# Mutations in a minibinder against a Bacteroidales HMA domain

The target was an HMA domain-containing protein from a Bacteroidales bacterium.

Target sequence (possibly one domain of the protein): MNTDRFIVANMKCNGCANIIKTELSRVDGISEIYIDLTKSEVIVNYASEKLTTNDIAKTLGNIGYPVVS

Starting binder sequence: SERERRAERRIEMLVPIFVEEARERGIELAPAMVRFLLRRGRERAPGRRRIVRTALEVAREYGAEESGQGEEIVEAVLRRAQ

Backbone model:
């Protein structure tokens, strides 16, 4: 079980947060998702044997909320 | 594919129209959210007119349409996108 914290671009409203939470919840291996809209922050708990940090970052980018470096 | 790129350009043209029409009605829509909804709408129902209406259906499923003005915005977008 791993926990990663991501700062993402473009997440400016509750609708954005709802989309991110819903799309990540569909990814096999993700157990919990926490979003702080004011910090543009997404925290993900996941099974490290199923997913990498990069898999999650790629999903976020694909749905329009790329991880900011 | 060229068909895919053409569809993406159409979506990018529609995004600002949606944002503007919503803003005229006191609603701030995030462009990234509108883009996501239009892409999902395209996946469900190809065709220019159906993409816009289907995006509203997708928005409702994601809980992203809380204003009650989604139909009015869609109609305004369709008039401008002619």
């Amino acid at each position: 079980m791993n926990t990663d914290r991501f700062i993402v671009a473009n997440m400016k409203c509750n609708g954005c947060a709802n989309i991110i939470k819903t799309e990540l919840s569909r990814v096999d291996g993700i157990s919990e998702i926490y979003i702080d809209l004011t910090k543009s922050e997404v925290i993900v708990n996941y099974a490290s044997e199923k997913l990498t940090t990069n898999d999650i970052a790629k999903t976020l980018g694909n749905i329009g909320y790329p991880v900011v470096s | 594919s060229e068909r895919e790129r053409r569809a993406e350009r159409r979506i990018e043209m529609l995004v600002p129209i949606f944002v503007e029409e919503a803003r005229e009605r006191g609603i701030e829509l995030a462009p990234a959210m509108v883009r996501f909804l239009l892409r999902r709408g395209r996946e469900r129902a190809p065709g220019r007119r159906r993409i816009v209406r289907t995006a509203l259906e997708v928005a409702r499923e994601y809980g992203a349409e809380e204003s009650g003005q989604g139909e009015e915005i869609v109609e305004a977008v369709l008039r401008r996108a002619q």

All structures and outcomes described here were predicted by computation, and none was measured experimentally.

## 1. M33Q and Y62A

Binder Met33, in helix 2, lay against target Cys13, Gly15 and Ile19. Binder Tyr62, in helix 3, contacted target Ile19, Thr22 and Glu23 and hydrogen-bonded to Glu23. With glutamine and alanine in their places, the design ranked far lower than the start. No reliable binding pose emerged. Lost hydrophobic packing was a likely cause, although the two mutations' effects could not be separated.

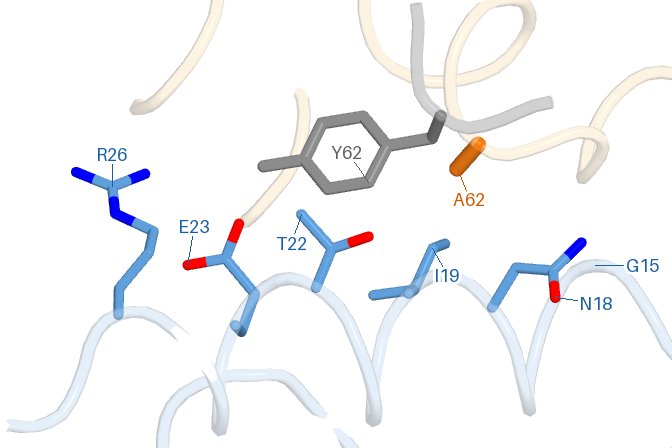
Y62A near target Ile19, Thr22 and Glu23, with the old side chain gray, the new one orange and target residues blue. Only one of the repeated predictions is pictured each time, with dashes for its possible hydrogen bonds; the description keeps to bonds found in a majority of the models.

## 2. F36N

Asparagine replaced binder Phe36, a helix 2 residue resting on target Ile19, Glu23 and Ile63. The predicted effect was strongly negative, and the binder could not be placed with confidence. A small polar amide probably could not cover the two isoleucines as the ring had.

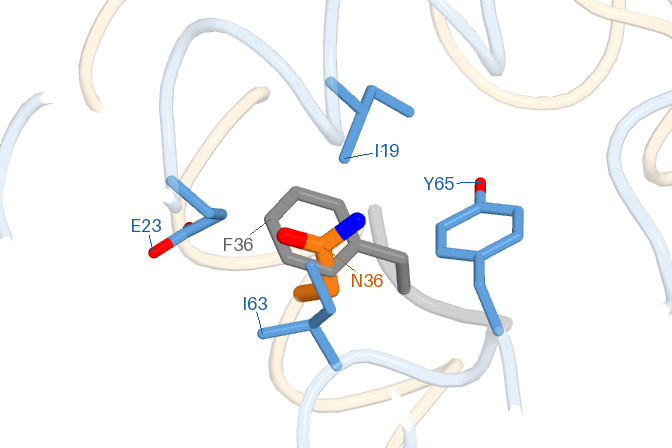
F36N with target Ile19, Glu23, Ile63 and Tyr65.

## 3. R40E

Binder Arg40, in helix 2, formed a salt bridge with target Glu23 while lying near the like-charged target Arg26. Reversing its charge was predicted to be very harmful. The pose became uncertain, plausibly because attraction to Glu23 had turned into repulsion.

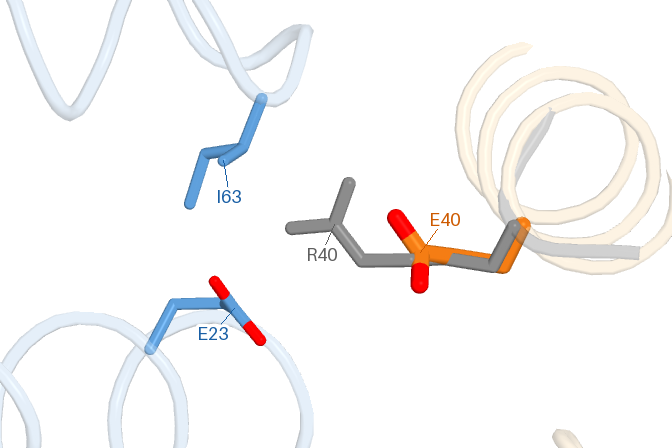
R40E laid onto the earlier design's pose, with target Glu23 and Ile63.

## 4. F36Y

This mutation added a hydroxyl to the binder ring that contacted target Ile19, Glu23 and Ile63. The design ranked far below the start and had no dependable pose. The largely nonpolar site may have lacked room or a hydrogen-bond partner for the hydroxyl.

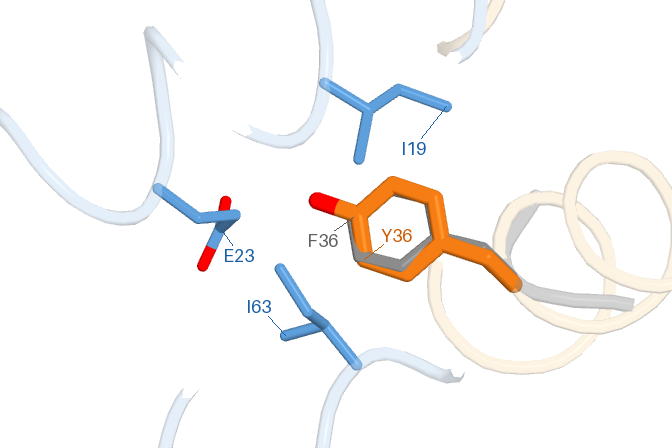
F36Y laid onto the earlier design's pose, with target Ile19, Glu23 and Ile63.

## 5. I17L

Binder Ile17, in helix 1, had no consistent target contact and was exchanged for its isomer leucine. The design ranked far higher and became the current lead. Leu17 also stayed off the interface, so contacts did not explain the gain. Leucine may have suited the helix or the binder's internal packing better.

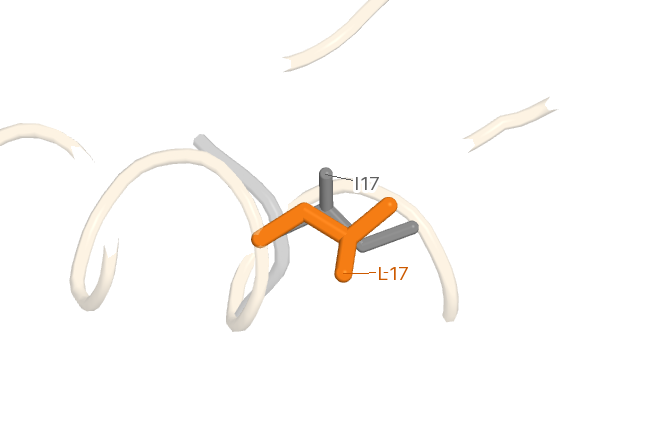
I17L, with no target residue close enough to draw.

## 6. A30L and L37M

Binder loop residue Ala30, which grazed target Asn10, Lys12, Cys13 and Cys16, became leucine. Binder Leu37, in helix 2 and just within reach of target Ile19, became methionine. Relative to the current lead, the predicted effect was strongly negative. The complex had no well-defined arrangement, perhaps through crowding, but neither mutation was tested alone.

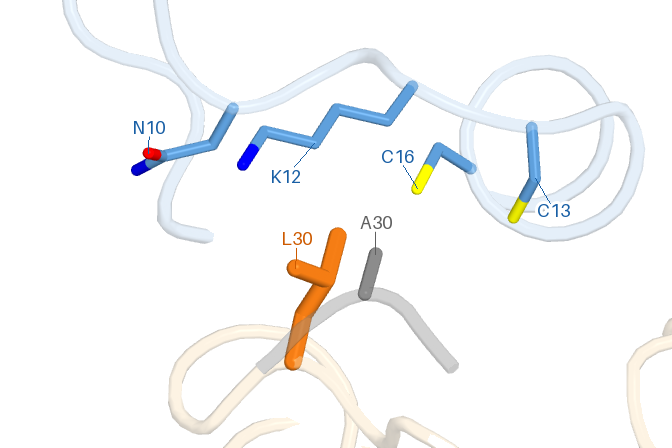
A30L with target Asn10, Lys12, Cys13 and Cys16.

## 7. L37I and R40A

Isoleucine replaced binder Leu37, which lightly touched target Ile19, and alanine replaced binder Arg40, the partner of target Glu23. The pair ranked far below the current lead. Ile37 packed against Ile19, but Ala40 made no lasting contact, and binder Met33 lost target Cys13. The missing salt bridge was a plausible cause, though the β-branched isoleucine could also have disturbed helix 2.

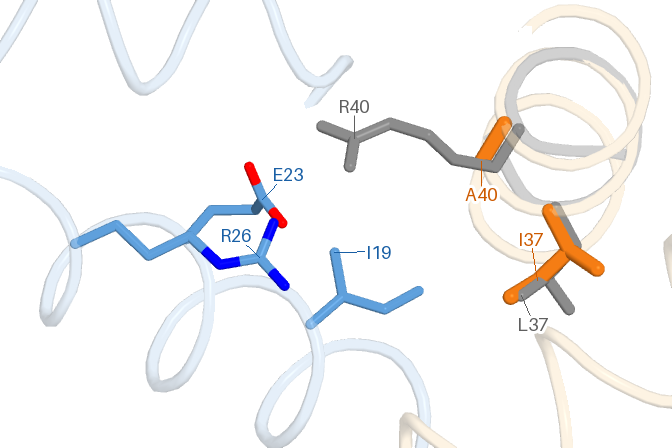
R40A and L37I with target Ile19, Glu23 and Arg26.

## 8. G41A

Binder Gly41, in helix 2 and without regular target contact, was changed to alanine. The mutation was predicted to be helpful and joined I17L in the current lead. Ala41 gained no stable contact. Alanine favors helices more than glycine does, so it may have steadied the helix carrying binder Met33, Phe36 and Arg40.

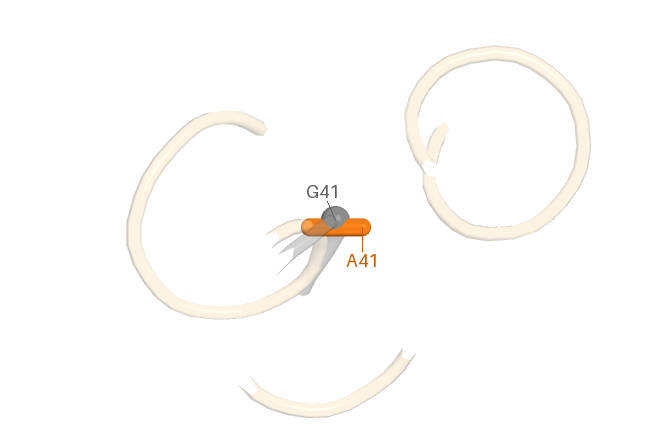
G41A, with no target residue within drawing range.

## 9. R50N

Asparagine replaced Arg50, a binder loop residue that did not consistently reach the target. The change was predicted to be harmless but offered no gain and was not kept. Asn50 was similarly uninvolved, suggesting that this charge mattered little.

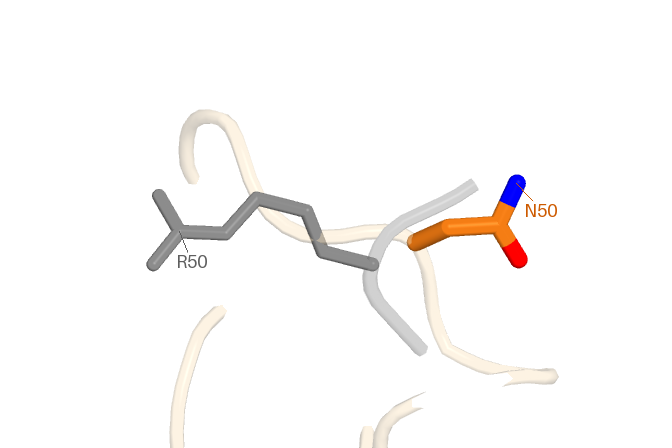
R50N, with no target residue near enough to show.

## 10. E24R

Binder Glu24, in helix 1, lacked a steady target partner and was switched to arginine. The design ranked about level with the current lead, which was retained. The new arginine found no partner either, which probably explained why the charge reversal was tolerated.

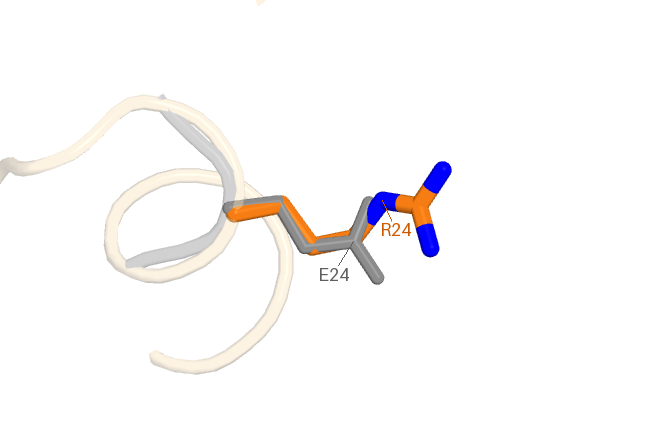
E24R, with no target residue close enough to appear.

## 11. Q69F and E75R

Binder Gln69, in a loop, became phenylalanine, and binder Glu75, in helix 4, became arginine. Neither original residue made persistent target contact. The predicted effect was positive, and both mutations entered the current lead.

The new side chains also remained off the interface. However, binder Ser67 now packed against target Cys13 and hydrogen-bonded to the backbone of target Gly15, while binder Gly63 lost its backbone hydrogen bond to target Asn18. The loop may have settled differently, but neither mutation could be credited individually.

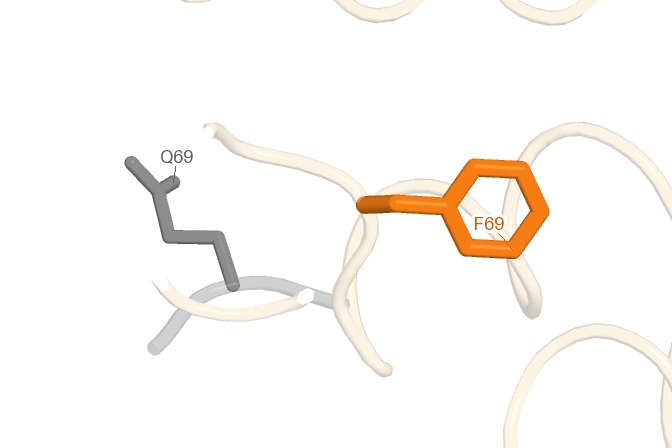
Q69F, with the old binder laid onto the new pose and no target residue close enough to draw.

## 12. R40E

Glutamate was again substituted for binder Arg40, which still paired with target Glu23 near target Arg26. The design ranked far lower than the current lead. This time a pose was obtained, with Glu40 close to the like-charged Glu23. Repulsion in place of a salt bridge likely outweighed any relief from removing a positive charge near Arg26.

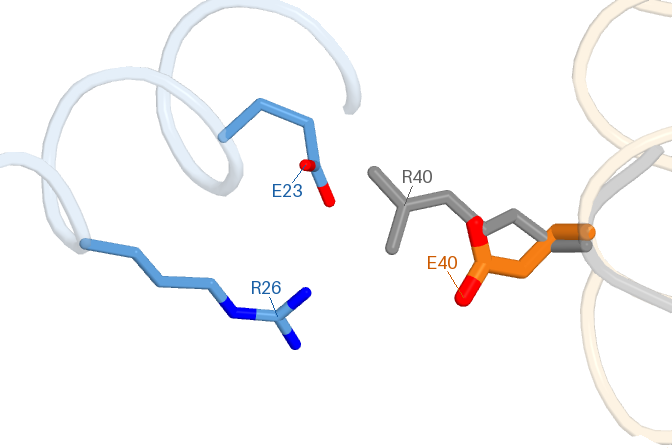
R40E with target Glu23 and Arg26.

## 13. A32E

Binder Ala32, in helix 2, sat against target Asn10 and Tyr65. Mutation to glutamate was predicted to be harmful. Glu32 kept the contact with Asn10 but lost Tyr65, suggesting that a methyl group fitted beside the aromatic residue better than a long, charged side chain.

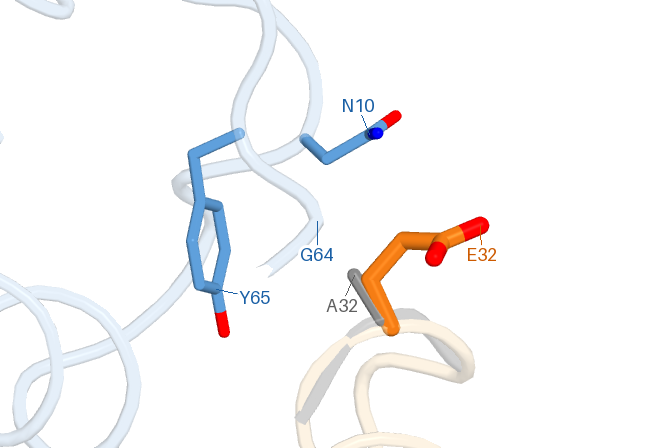
A32E with target Asn10, Gly64 and Tyr65.

## 14. R40K

Lysine replaced binder Arg40, the salt-bridge partner of target Glu23. The predicted effect was roughly neutral, and the current lead kept arginine. Lys40 formed the same bridge and also lay near target Arg26. Positive charge therefore seemed to matter more than arginine's particular shape.

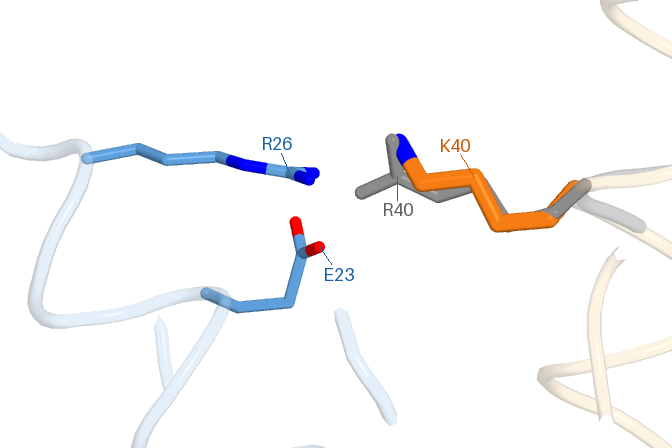
R40K with target Glu23 and Arg26.

## 15. F36V

Binder Phe36, which covered target Ile19, Glu23 and Ile63, was changed to valine. This design ranked far below the current lead. Val36 touched target Ile19 and Tyr65 but no longer Glu23 or Ile63. Elsewhere, binder Ala32 lost target Tyr65, binder Met33 lost target Ile19, and binder Tyr62 lost a hydrogen bond to target Arg26. The smaller side chain apparently unsettled the surrounding interface.

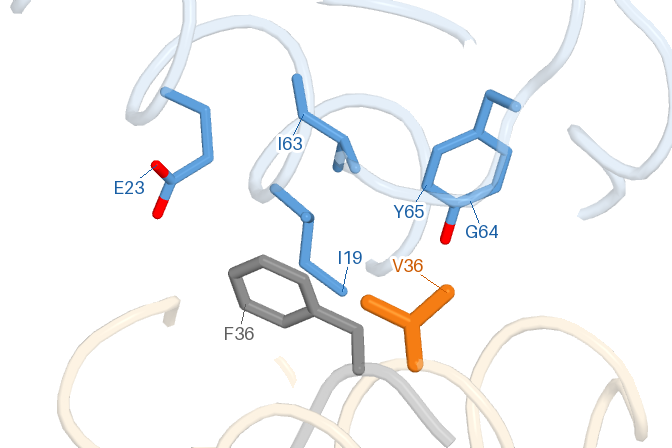
F36V with target Ile19, Glu23, Ile63, Gly64 and Tyr65.

## 16. F36I

Isoleucine took the place of binder Phe36 against target Ile19, Glu23 and Ile63. The mutation was predicted to be very harmful. Ile36 reached both target isoleucines but not Glu23, and binder Arg40 gained packing against target Arg26. Binder Ala30, Ala32 and Met33 lost their contacts with target Lys12, Asn10 and Cys13, respectively. Taken with the other substitutions here, this suggested that the site needed a flat, nonpolar ring, and that hydrophobicity alone was insufficient.

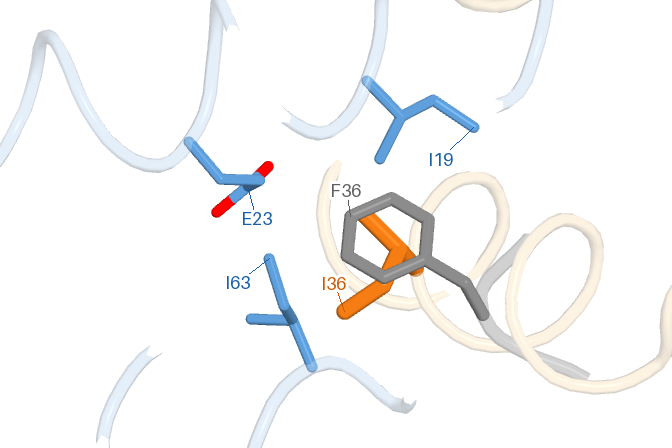
F36I with target Ile19, Glu23 and Ile63.

## 17. S67F

Binder loop residue Ser67 contacted target Cys13 and hydrogen-bonded to the backbone of target Gly15. With phenylalanine there, the design ranked lower than the current lead. Phe67 lay against target Asn14 and Gly15, but this packing probably did not make up for the lost hydrogen bond and Cys13 contact.

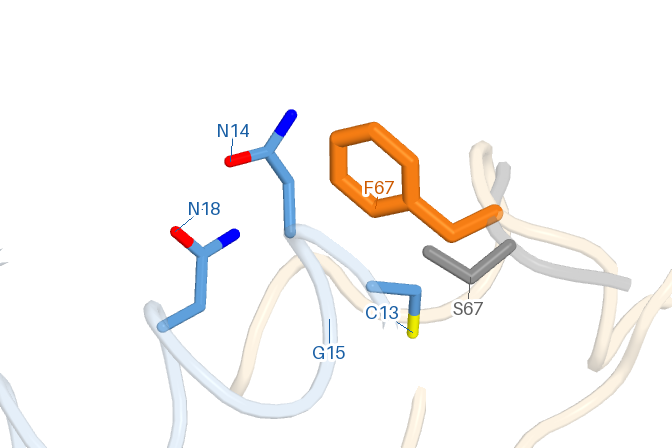
S67F with target Cys13, Asn14, Gly15 and Asn18.

## The best design and what the predictions favor

The best design was design 11, carrying I17L, G41A, Q69F and E75R. It ranked far higher than the start, and its interface was predicted with confidence.

Final binder sequence: SERERRAERRIEMLVPLFVEEARERGIELAPAMVRFLLRRARERAPGRRRIVRTALEVAREYGAEESGFGEEIVRAVLRRAQ

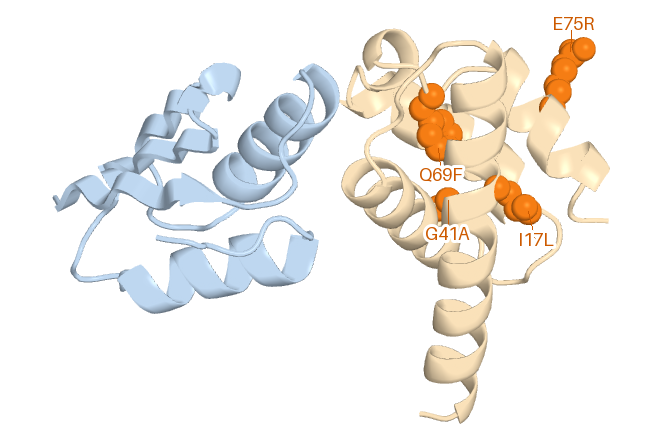
The final complex, with the target pale blue, the binder pale orange and side chains that differ from the start as orange spheres.

None of the retained mutations made steady target contact, so they probably acted through the binder's own structure.

At the interface, the predictions favor nonpolar packing around target Ile19 by binder Phe36, Met33 and Tyr62, although the latter two were only changed together. Tyr62 also supplies hydrogen bonds to target Asn18, Glu23 and Arg26. Binder position 40 favors arginine or lysine opposite target Glu23. Small binder residues appear to suit the edge of the site: Ala32 against target Asn10 and Tyr65, Ser67 bonding to the target Gly15 backbone and, less certainly, Ala30 beside target Lys12. The predictions disfavor smaller, branched or more polar replacements at binder position 36, glutamate at 32 or 40, and a bulky ring at 67.